# Reading a minibinder's interface with a Chitinophaga MPN domain protein

The target is an MPN domain-containing protein from *Chitinophaga*, and the sequence used here may be a single domain of it. Its site is a mostly helical surface where nonpolar side chains lie among lysines.

Target sequence: MEAIIYLEAPVLKSIKHWPEEDKPREKLYRKGASSLSNKELLGILIQSGNGKKSAVELADEILQLSQNKLAELAKQDIRFLLQVNGIGPAKAITIAAALELGRRRQCEGHLDKTTITNSREAANYLQPLLADQDHESFHALFLNHSSKVVHHRCISQGGMTATVVDPKIVFKEALLYKATKILVCHNHPSGSLKASLADINITKKLVQAGRLLDIEVIDHLIVSDHGYFSFKEDGLI

The starting minibinder, 82 residues long: MSQEEKLLEVFDTLFDPDEPETKKFFKKQLKIYKEVGGDLKTDFKKIVLYFLIFYEEYIEPSDLSEEEKDEILREIAEFLVN

Computed backbone of the complex, before any changes:
Amino acid sequence: MEAIIYLEAPVLKSIKHWPEEDKPREKLYRKGASSLSNKELLGILIQSGNGKKSAVELADEILQLSQNKLAELAKQDIRFLLQVNGIGPAKAITIAAALELGRRRQCEGHLDKTTITNSREAANYLQPLLADQDHESFHALFLNHSSKVVHHRCISQGGMTATVVDPKIVFKEALLYKATKILVCHNHPSGSLKASLADINITKKLVQAGRLLDIEVIDHLIVSDHGYFSFKEDGLI
Amino acid sequence: MSQEEKLLEVFDTLFDPDEPETKKFFKKQLKIYKEVGGDLKTDFKKIVLYFLIFYEEYIEPSDLSEEEKDEILREIAEFLVN
Repeated sequence: MEAIIYLEAPVLKSIKHWPEEDKPREKLYRKGASSLSNKELLGILIQSGNGKKSAVELADEILQLSQNKLAELAKQDIRFLLQVNGIGPAKAITIAAALELGRRRQCEGHLDKTTITNSREAANYLQPLLADQDHESFHALFLNHSSKVVHHRCISQGGMTATVVDPKIVFKEALLYKATKILVCHNHPSGSLKASLADINITKKLVQAGRLLDIEVIDHLIVSDHGYFSFKEDGLI
Repeated sequence: MSQEEKLLEVFDTLFDPDEPETKKFFKKQLKIYKEVGGDLKTDFKKIVLYFLIFYEEYIEPSDLSEEEKDEILREIAEFLVN
């Protein structure tokens, strides 16, 4: 019975063939953590290999199981990691704890660091969140004077082509969170980037109320898998 | 324009413009706010926020008596002034 274990292990140089200053621990100490790759950082955490593969090679195998993305790796149950030969419970726990600390740090920084000053930045933030949905939804980002996102809310869902948006909800939320700027966005599951008459009419109403309340509606975006449309870029605001 | 006119225009923009009960309600709220010593100049946005909250909580459900509504309006107005 030939081994059916078909693990596409990365074919990498042994750590022992690297120059001394490029070893992960020494590299971190001398050049700082930002100089290391994800597999080098994970290799430090797991410390040792399995006799056939170095710690960095095992770390690379773990990353490849998760499409080389830390976000995908962080979604996995700890037991998913145990399928890698040389990764026992202790190493898996260490990796899980490190990923959770990273998640917590990012959540803290995200509240303080998401700044949206133009249509492209807004689209980059919103398109990945909304473009893959199979239904229409209307969202608002509430921004402070420094253009930082202080709150995000889904205002309505389930519309096909006509979106019923309650401007009372939008401005109640803006006032509650002390926003001075609003960005609104909805998606078209069809892929269309065309603004409807209803979209134009609700945008005018939001802009009018915003002017009375000194709350700027900075844009209205329509997003899909193919890109985005901006009311501001098209001169409709 | 006056702050009172601006407040009424905000509500005309946010609500259906042809609902006379809505206009009557907001004028009543404004009257009570002035009676307790309120001034629209100081906290315009805060006043708009609390009027929106009160409308949603008490007027849209509409099960309360006029006396109950008036008492709640007065409590909210006194809270806003203090």

All structures and binding outcomes described here are computed predictions, and none comes from an assay.

One side of the target's site presents Pro167, Lys168, Phe171, Lys172, Leu175 and Leu176, and the other includes Gln208, Ala209, Leu212 and Leu213. The binder faces them with helices 1 and 3. Each mutant is made from, and compared with, the parent sequence, meaning the best design up to that point.

## The middle of helix 3

Should we expect Val48Asn to leave binding to the target intact, or change it?

Result: It changes predicted binding, much for the worse. The binder's Val48 rests against target Leu175 and Leu213, whereas the mutant cannot be placed on the target with confidence. Asparagine is close to valine in size, so the likely trouble is its polar amide, which finds no hydrogen-bond partner in leucine side chains.

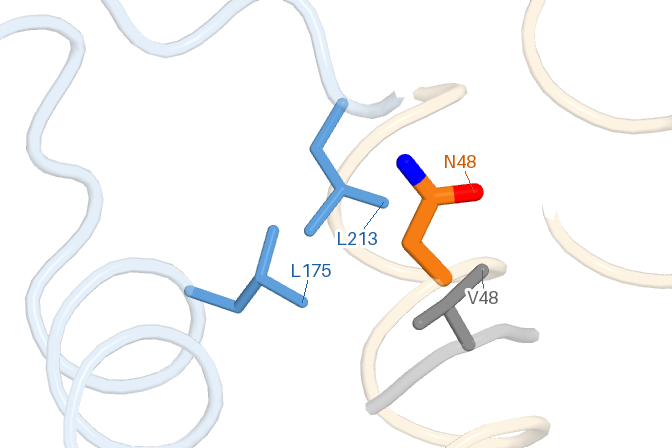
Val48Asn beside target Leu175 and Leu213, with the old side chain in gray, the new one in orange and the target's residues in blue. Dashes in these pictures mark polar contacts in a single prediction; a bond that most other predictions lack is treated as absent in the text.

Does Val48Tyr compromise recognition of the target?

Result: Yes, predicted recognition is severely compromised. Again no reliable bound arrangement emerges. Tyrosine offers plenty of nonpolar surface, but its ring and hydroxyl probably cannot fit where valine meets the target's leucines.

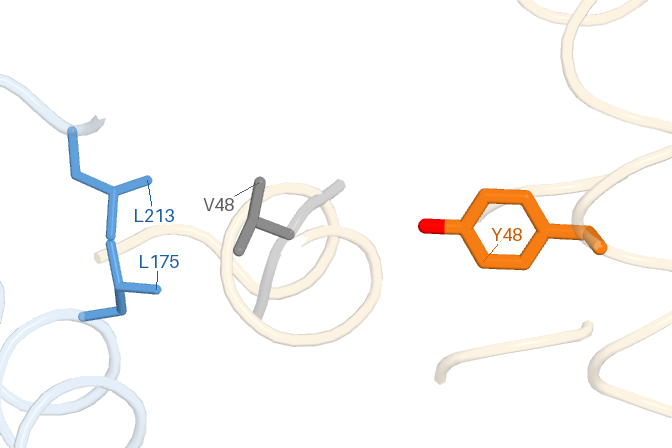
Val48Tyr laid onto the parent's pose, with target Leu175 and Leu213.

## Helix 1 and the loop after it

Which direction does binding move with Leu14Gln?

Result: Steeply downward, in the prediction. The binder's Leu14 spans the site, touching target Pro167 and Phe171 on one side and Ala209 on the other. With glutamine there is no convincing model of the complex, plausibly because an amide is costly to bury on this nonpolar patch.

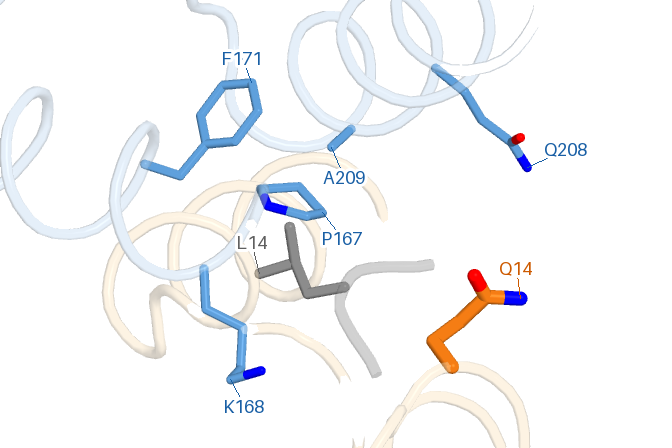
Leu14Gln laid onto the parent's pose, with target Pro167, Lys168, Phe171, Gln208 and Ala209.

Does the Thr13Asn substitution tend to improve or spoil binding?

Result: It is predicted to spoil it badly. The binder's Thr13 lies against target Gln208 and Ala209, while the mutant's placement is too uncertain to show contacts. Asparagine is more polar and lacks threonine's methyl group, which suggests that nonpolar contact matters here.

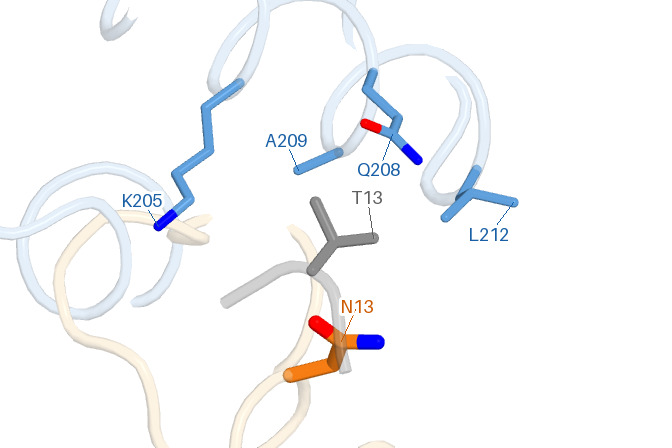
Thr13Asn laid onto the parent's pose, with target Lys205, Gln208, Ala209 and Leu212.

Should we expect Glu9Leu to preserve binding or change it?

Result: Predicted binding stays about the same. Glutamate and leucine at binder position 9 both touch target Leu212. The carbon stem of glutamate may already supply what this contact needs, and the parent sequence keeps Glu9.

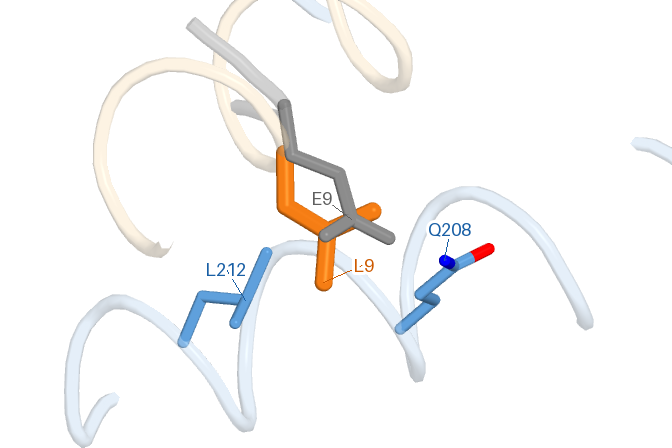
Glu9Leu with target Gln208 and Leu212, the parent laid onto the mutant's pose.

Does Phe15Leu compromise recognition of the target?

Result: No, modelled recognition is essentially unaffected. From the loop after binder helix 1, either side chain leans on target Lys168. Lysine has a long hydrocarbon stem beneath its charge, and an aromatic ring seems unnecessary for meeting it. The edit is not carried forward.

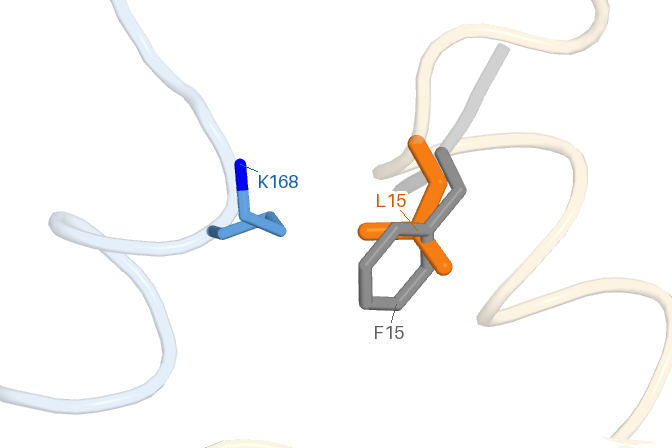
Phe15Leu next to target Lys168.

## Along helix 3 and its neighboring helices

Which way does binding move with Phe44Met+Leu52Thr?

Result: Far downward, by prediction. In the parent sequence, helix 3 sets Phe44 against target Leu213 and Leu52 against target Lys172, but the mutant has no dependable docked position. The short, polar threonine might fail to reach its partner, or the ring at 44 might be missed. This mutant alone cannot separate the two.

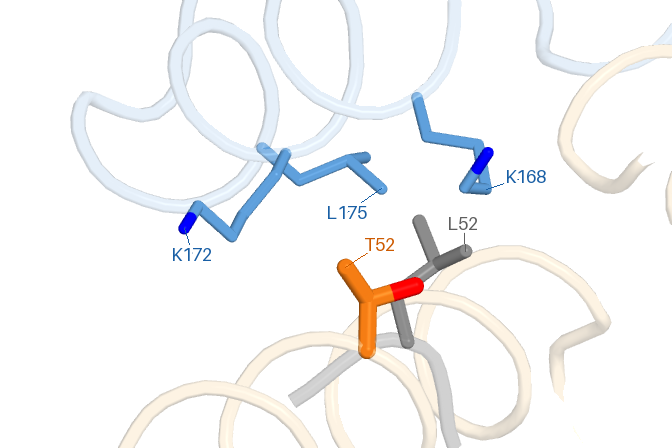
The Leu52Thr edit with target Lys168, Lys172 and Leu175.

Does Val36Asn+Asp70Ile tend to improve binding or spoil it?

Result: It is predicted to improve it, and both edits enter the parent sequence. Neither position 36 in binder helix 2 nor position 70 in helix 4 keeps steady contact with the target, before or after.

Elsewhere, binder Leu52 gains contact with target Phe171 and binder Glu56 settles against target Lys172, while binder Glu60 comes near the like-charged target Asp166. Binder Lys6, Val10 and Leu14 lose touch with target Leu212, Leu213 and Phe171, respectively. These mixed changes do not explain the gain, which may arise from how the binder's own helices sit together.

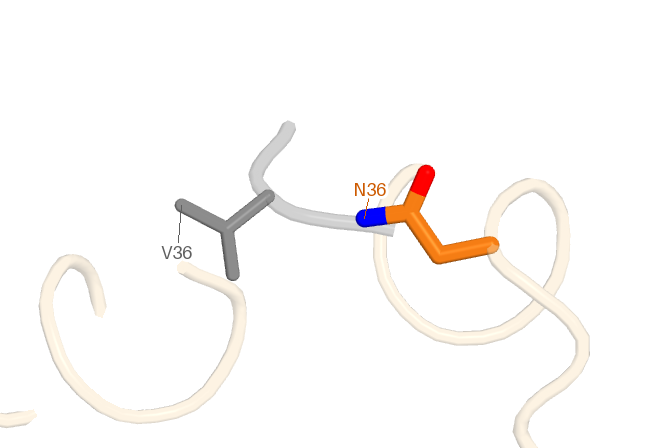
The Val36Asn edit, the parent laid onto the mutant's pose, with no target residue close enough to draw.

Should we expect Val48Glu to leave binding intact, or change it?

Result: It makes computed binding far worse. Valine's contact with target Leu175 and Leu213 gives way to a complex with no trustworthy arrangement. Burying a charge among leucines is expensive, and together with asparagine and tyrosine this points to a position that needs a compact, nonpolar side chain.

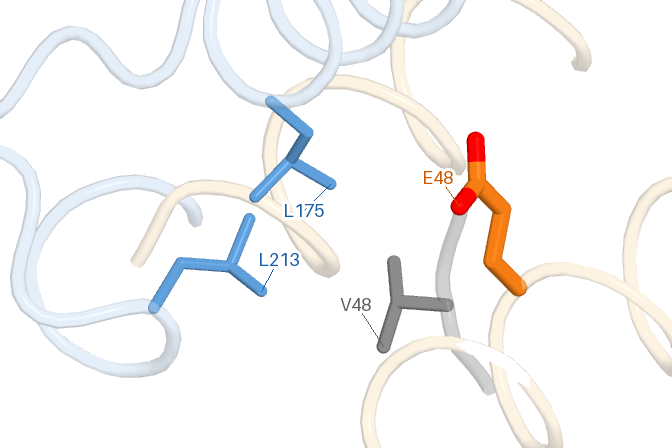
Val48Glu laid onto the parent's pose, with target Leu175 and Leu213.

Does Lys45Arg compromise recognition of the target?

Result: Yes, predicted recognition is weaker. Lys45 in binder helix 3 lies along target Leu175 and donates a hydrogen bond to the backbone of target Leu213. Arginine keeps both and also bonds to the backbone of target Asp214, while the binder shifts and its Val10 reaches target Leu213. Accommodating arginine's broader tip may cost more than the added bond returns.

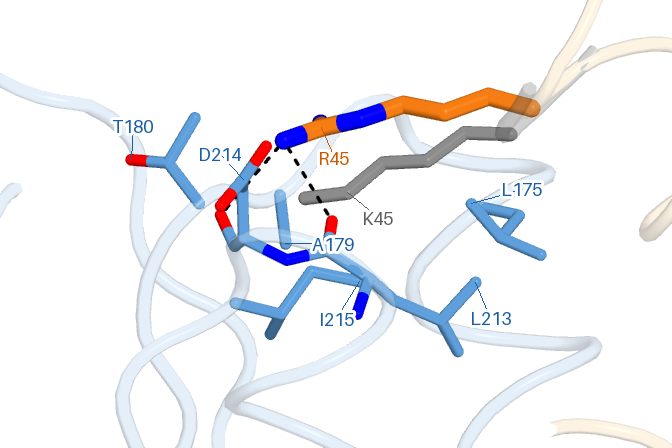
Lys45Arg, the parent laid onto the mutant's pose, with target residues including Leu175, Leu213 and Asp214.

Which direction does binding move with Leu52Tyr?

Result: Sharply downward, as modelled. The binder's Leu52 nestles among target Lys168, Phe171 and Lys172, but tyrosine touches only Lys168. Binder Tyr55 also loses its contact with that lysine. The larger ring probably cannot occupy leucine's place, and the separation of binder Glu60 from target Asp166 evidently does not compensate.

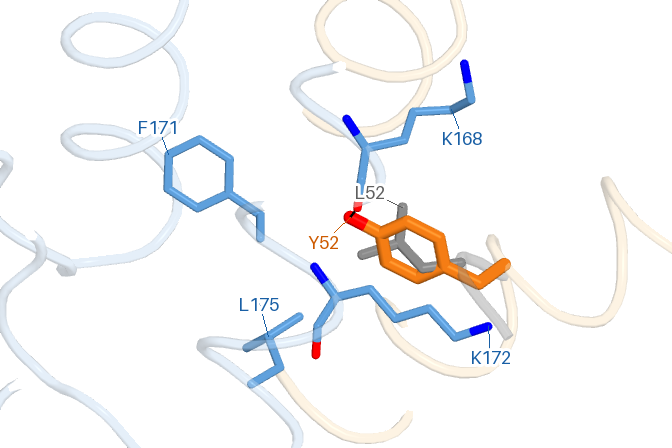
Leu52Tyr with target Lys168, Phe171, Lys172 and Leu175.

Is Glu9Ala+Leu49Tyr likely to improve or spoil binding?

Result: It is expected to spoil it severely. The contacts do not show why: binder position 9 still meets target Leu212, position 49 in helix 3 still meets target Lys172, Leu175 and Leu176, and binder Val10 gains target Leu213. Since position 9 tolerates leucine, the bulky tyrosine is a reasonable suspect, but neither edit is tested alone.

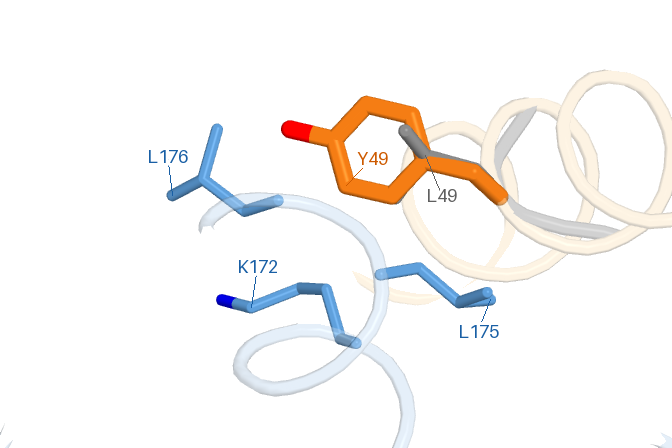
The Leu49Tyr edit with target Lys172, Leu175 and Leu176.

Should we expect Lys45Met to leave binding as it is, or change it?

Result: It changes predicted binding greatly, for the worse. Methionine touches target Leu175 and Leu213, but its side chain cannot donate lysine's hydrogen bond to the Leu213 backbone. That target leucine also loses binder Phe44 and gains binder Val10. Considering arginine too, the position appears to favor a slender side chain with a charged, hydrogen-bonding tip.

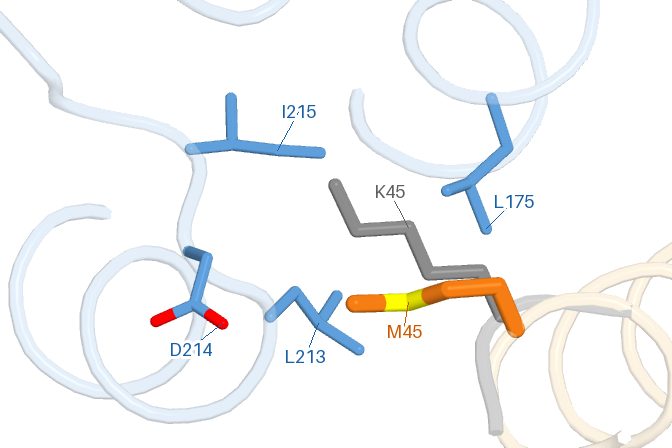
Lys45Met with target Leu175, Leu213, Asp214 and Ile215.

## Across helices 1, 2 and 3

Does Thr13Ile compromise recognition of the target?

Result: No, predicted recognition improves, and the edit joins the parent sequence. Ile13 in binder helix 1 keeps threonine's contacts with target Gln208 and Ala209 and extends to target Lys205. Binder Lys6 also returns to target Leu212. Isoleucine branches like threonine but is larger and nonpolar, so better hydrophobic contact would explain both this gain and the loss with asparagine.

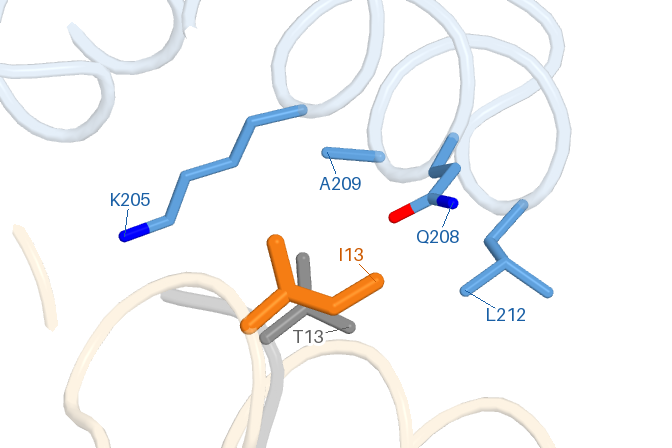
Thr13Ile with target Lys205, Gln208, Ala209 and Leu212.

Which way does binding move with Gln29Phe?

Result: Upward, in the prediction, so the parent sequence takes this edit. Neither side chain at this position in binder helix 2 makes lasting contact with the target. Elsewhere, binder Asp16 forms a salt bridge with target Lys205, and binder Val10 and Leu14 regain target Leu213 and Phe171. Binder Lys6, Leu49 and Leu52 part from target Leu212, Lys172 and Phe171, respectively. Phenylalanine may alter the binder's internal packing and so adjust its binding face, though the contacts do not establish this.

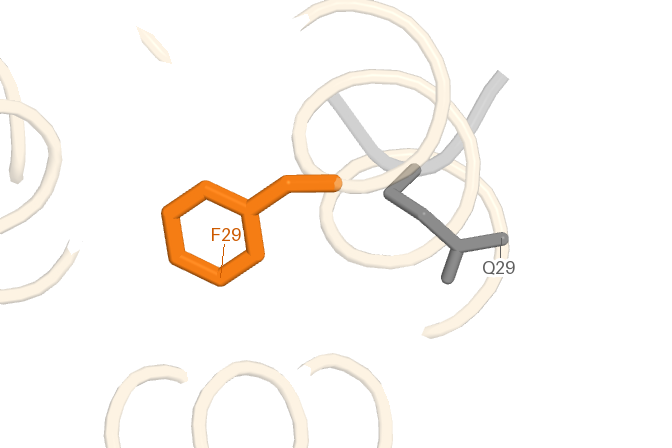
Gln29Phe, the parent laid onto the mutant's pose, with no target residue near enough to draw.

Does Phe44Met on its own tend to improve or spoil binding?

Result: It seems to do neither in the model, and Phe44 stays. Methionine preserves the contact with target Leu213 and adds Leu212, while binder Lys6 and Asp16 come to rest against target Leu212 and Lys205. Either nonpolar side chain apparently serves. This makes Leu52Thr the likelier cause of the loss with Phe44Met+Leu52Thr, although the parent sequence has since changed.

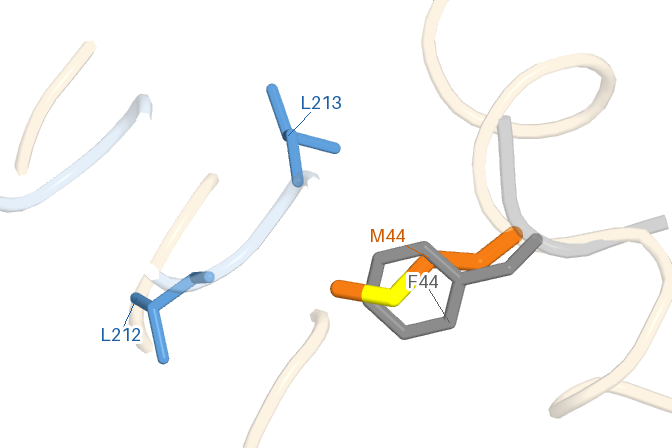
Phe44Met with target Leu212 and Leu213.

Should we expect the reversion Asn36Val to leave binding intact, or change it?

Result: It leaves predicted binding about intact, and the parent sequence retains Asn36. Neither residue at this helix 2 position steadily touches the target. The earlier gain from Val36Asn+Asp70Ile therefore probably owes more to Asp70Ile, with the caution that this comparison uses a later parent.

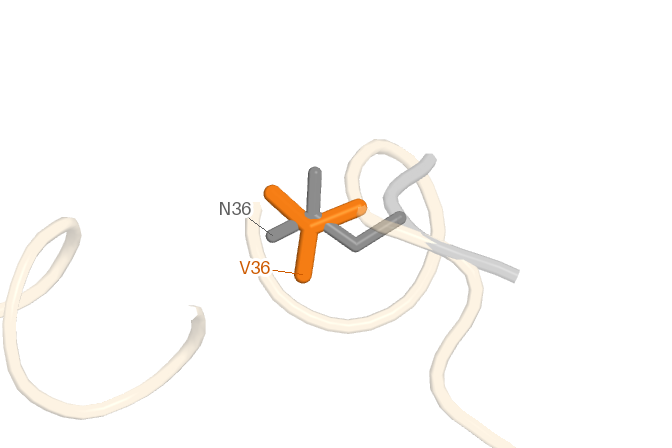
Asn36Val, with no target residue close enough to be shown.

## The interface as a whole

The best design carries Thr13Ile+Gln29Phe+Val36Asn+Asp70Ile. Its predicted binding is far better than that of the starting design, and its interface is modelled with confidence.

Final sequence: MSQEEKLLEVFDILFDPDEPETKKFFKKFLKIYKENGGDLKTDFKKIVLYFLIFYEEYIEPSDLSEEEKIEILREIAEFLVN

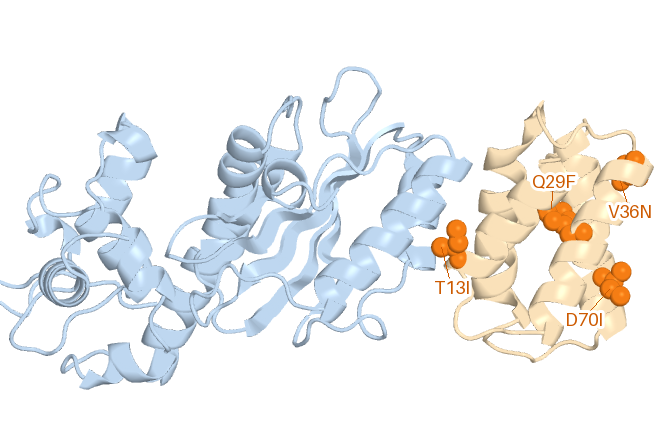
The whole final complex, with the target in pale blue, the binder in pale orange and the side chains that differ from the start as orange spheres.

What does this target want from a binder? The predictions favor nonpolar side chains of well-matched size on helices 1 and 3. On helix 1, that means Ile13 against target Lys205, Gln208 and Ala209, and Leu14 against target Pro167 and Phe171. On helix 3, it means a compact Val48 against target Leu175 and Leu213, Leu52 against target Lys168 and Lys172, and probably Leu49 against target Leu175 and Leu176.

Around these contacts, the predictions prefer lysine to arginine or methionine at binder position 45, although its backbone hydrogen bond is not evident in the final model. Binder Asp16 and Glu56 form salt bridges with target Lys205 and Lys172, but no mutant tests their value. Binder positions 9 and 15 tolerate leucine, and position 44 tolerates methionine. Away from the interface, Phe29 and probably Ile70 are favored, presumably through their effect on the binder's fold.

The predictions argue against polar amides at binder positions 13, 14 and 48, a negative charge at 48, and tyrosine at 48 or 52. With less certainty, they also argue against threonine at 52 and tyrosine at 49.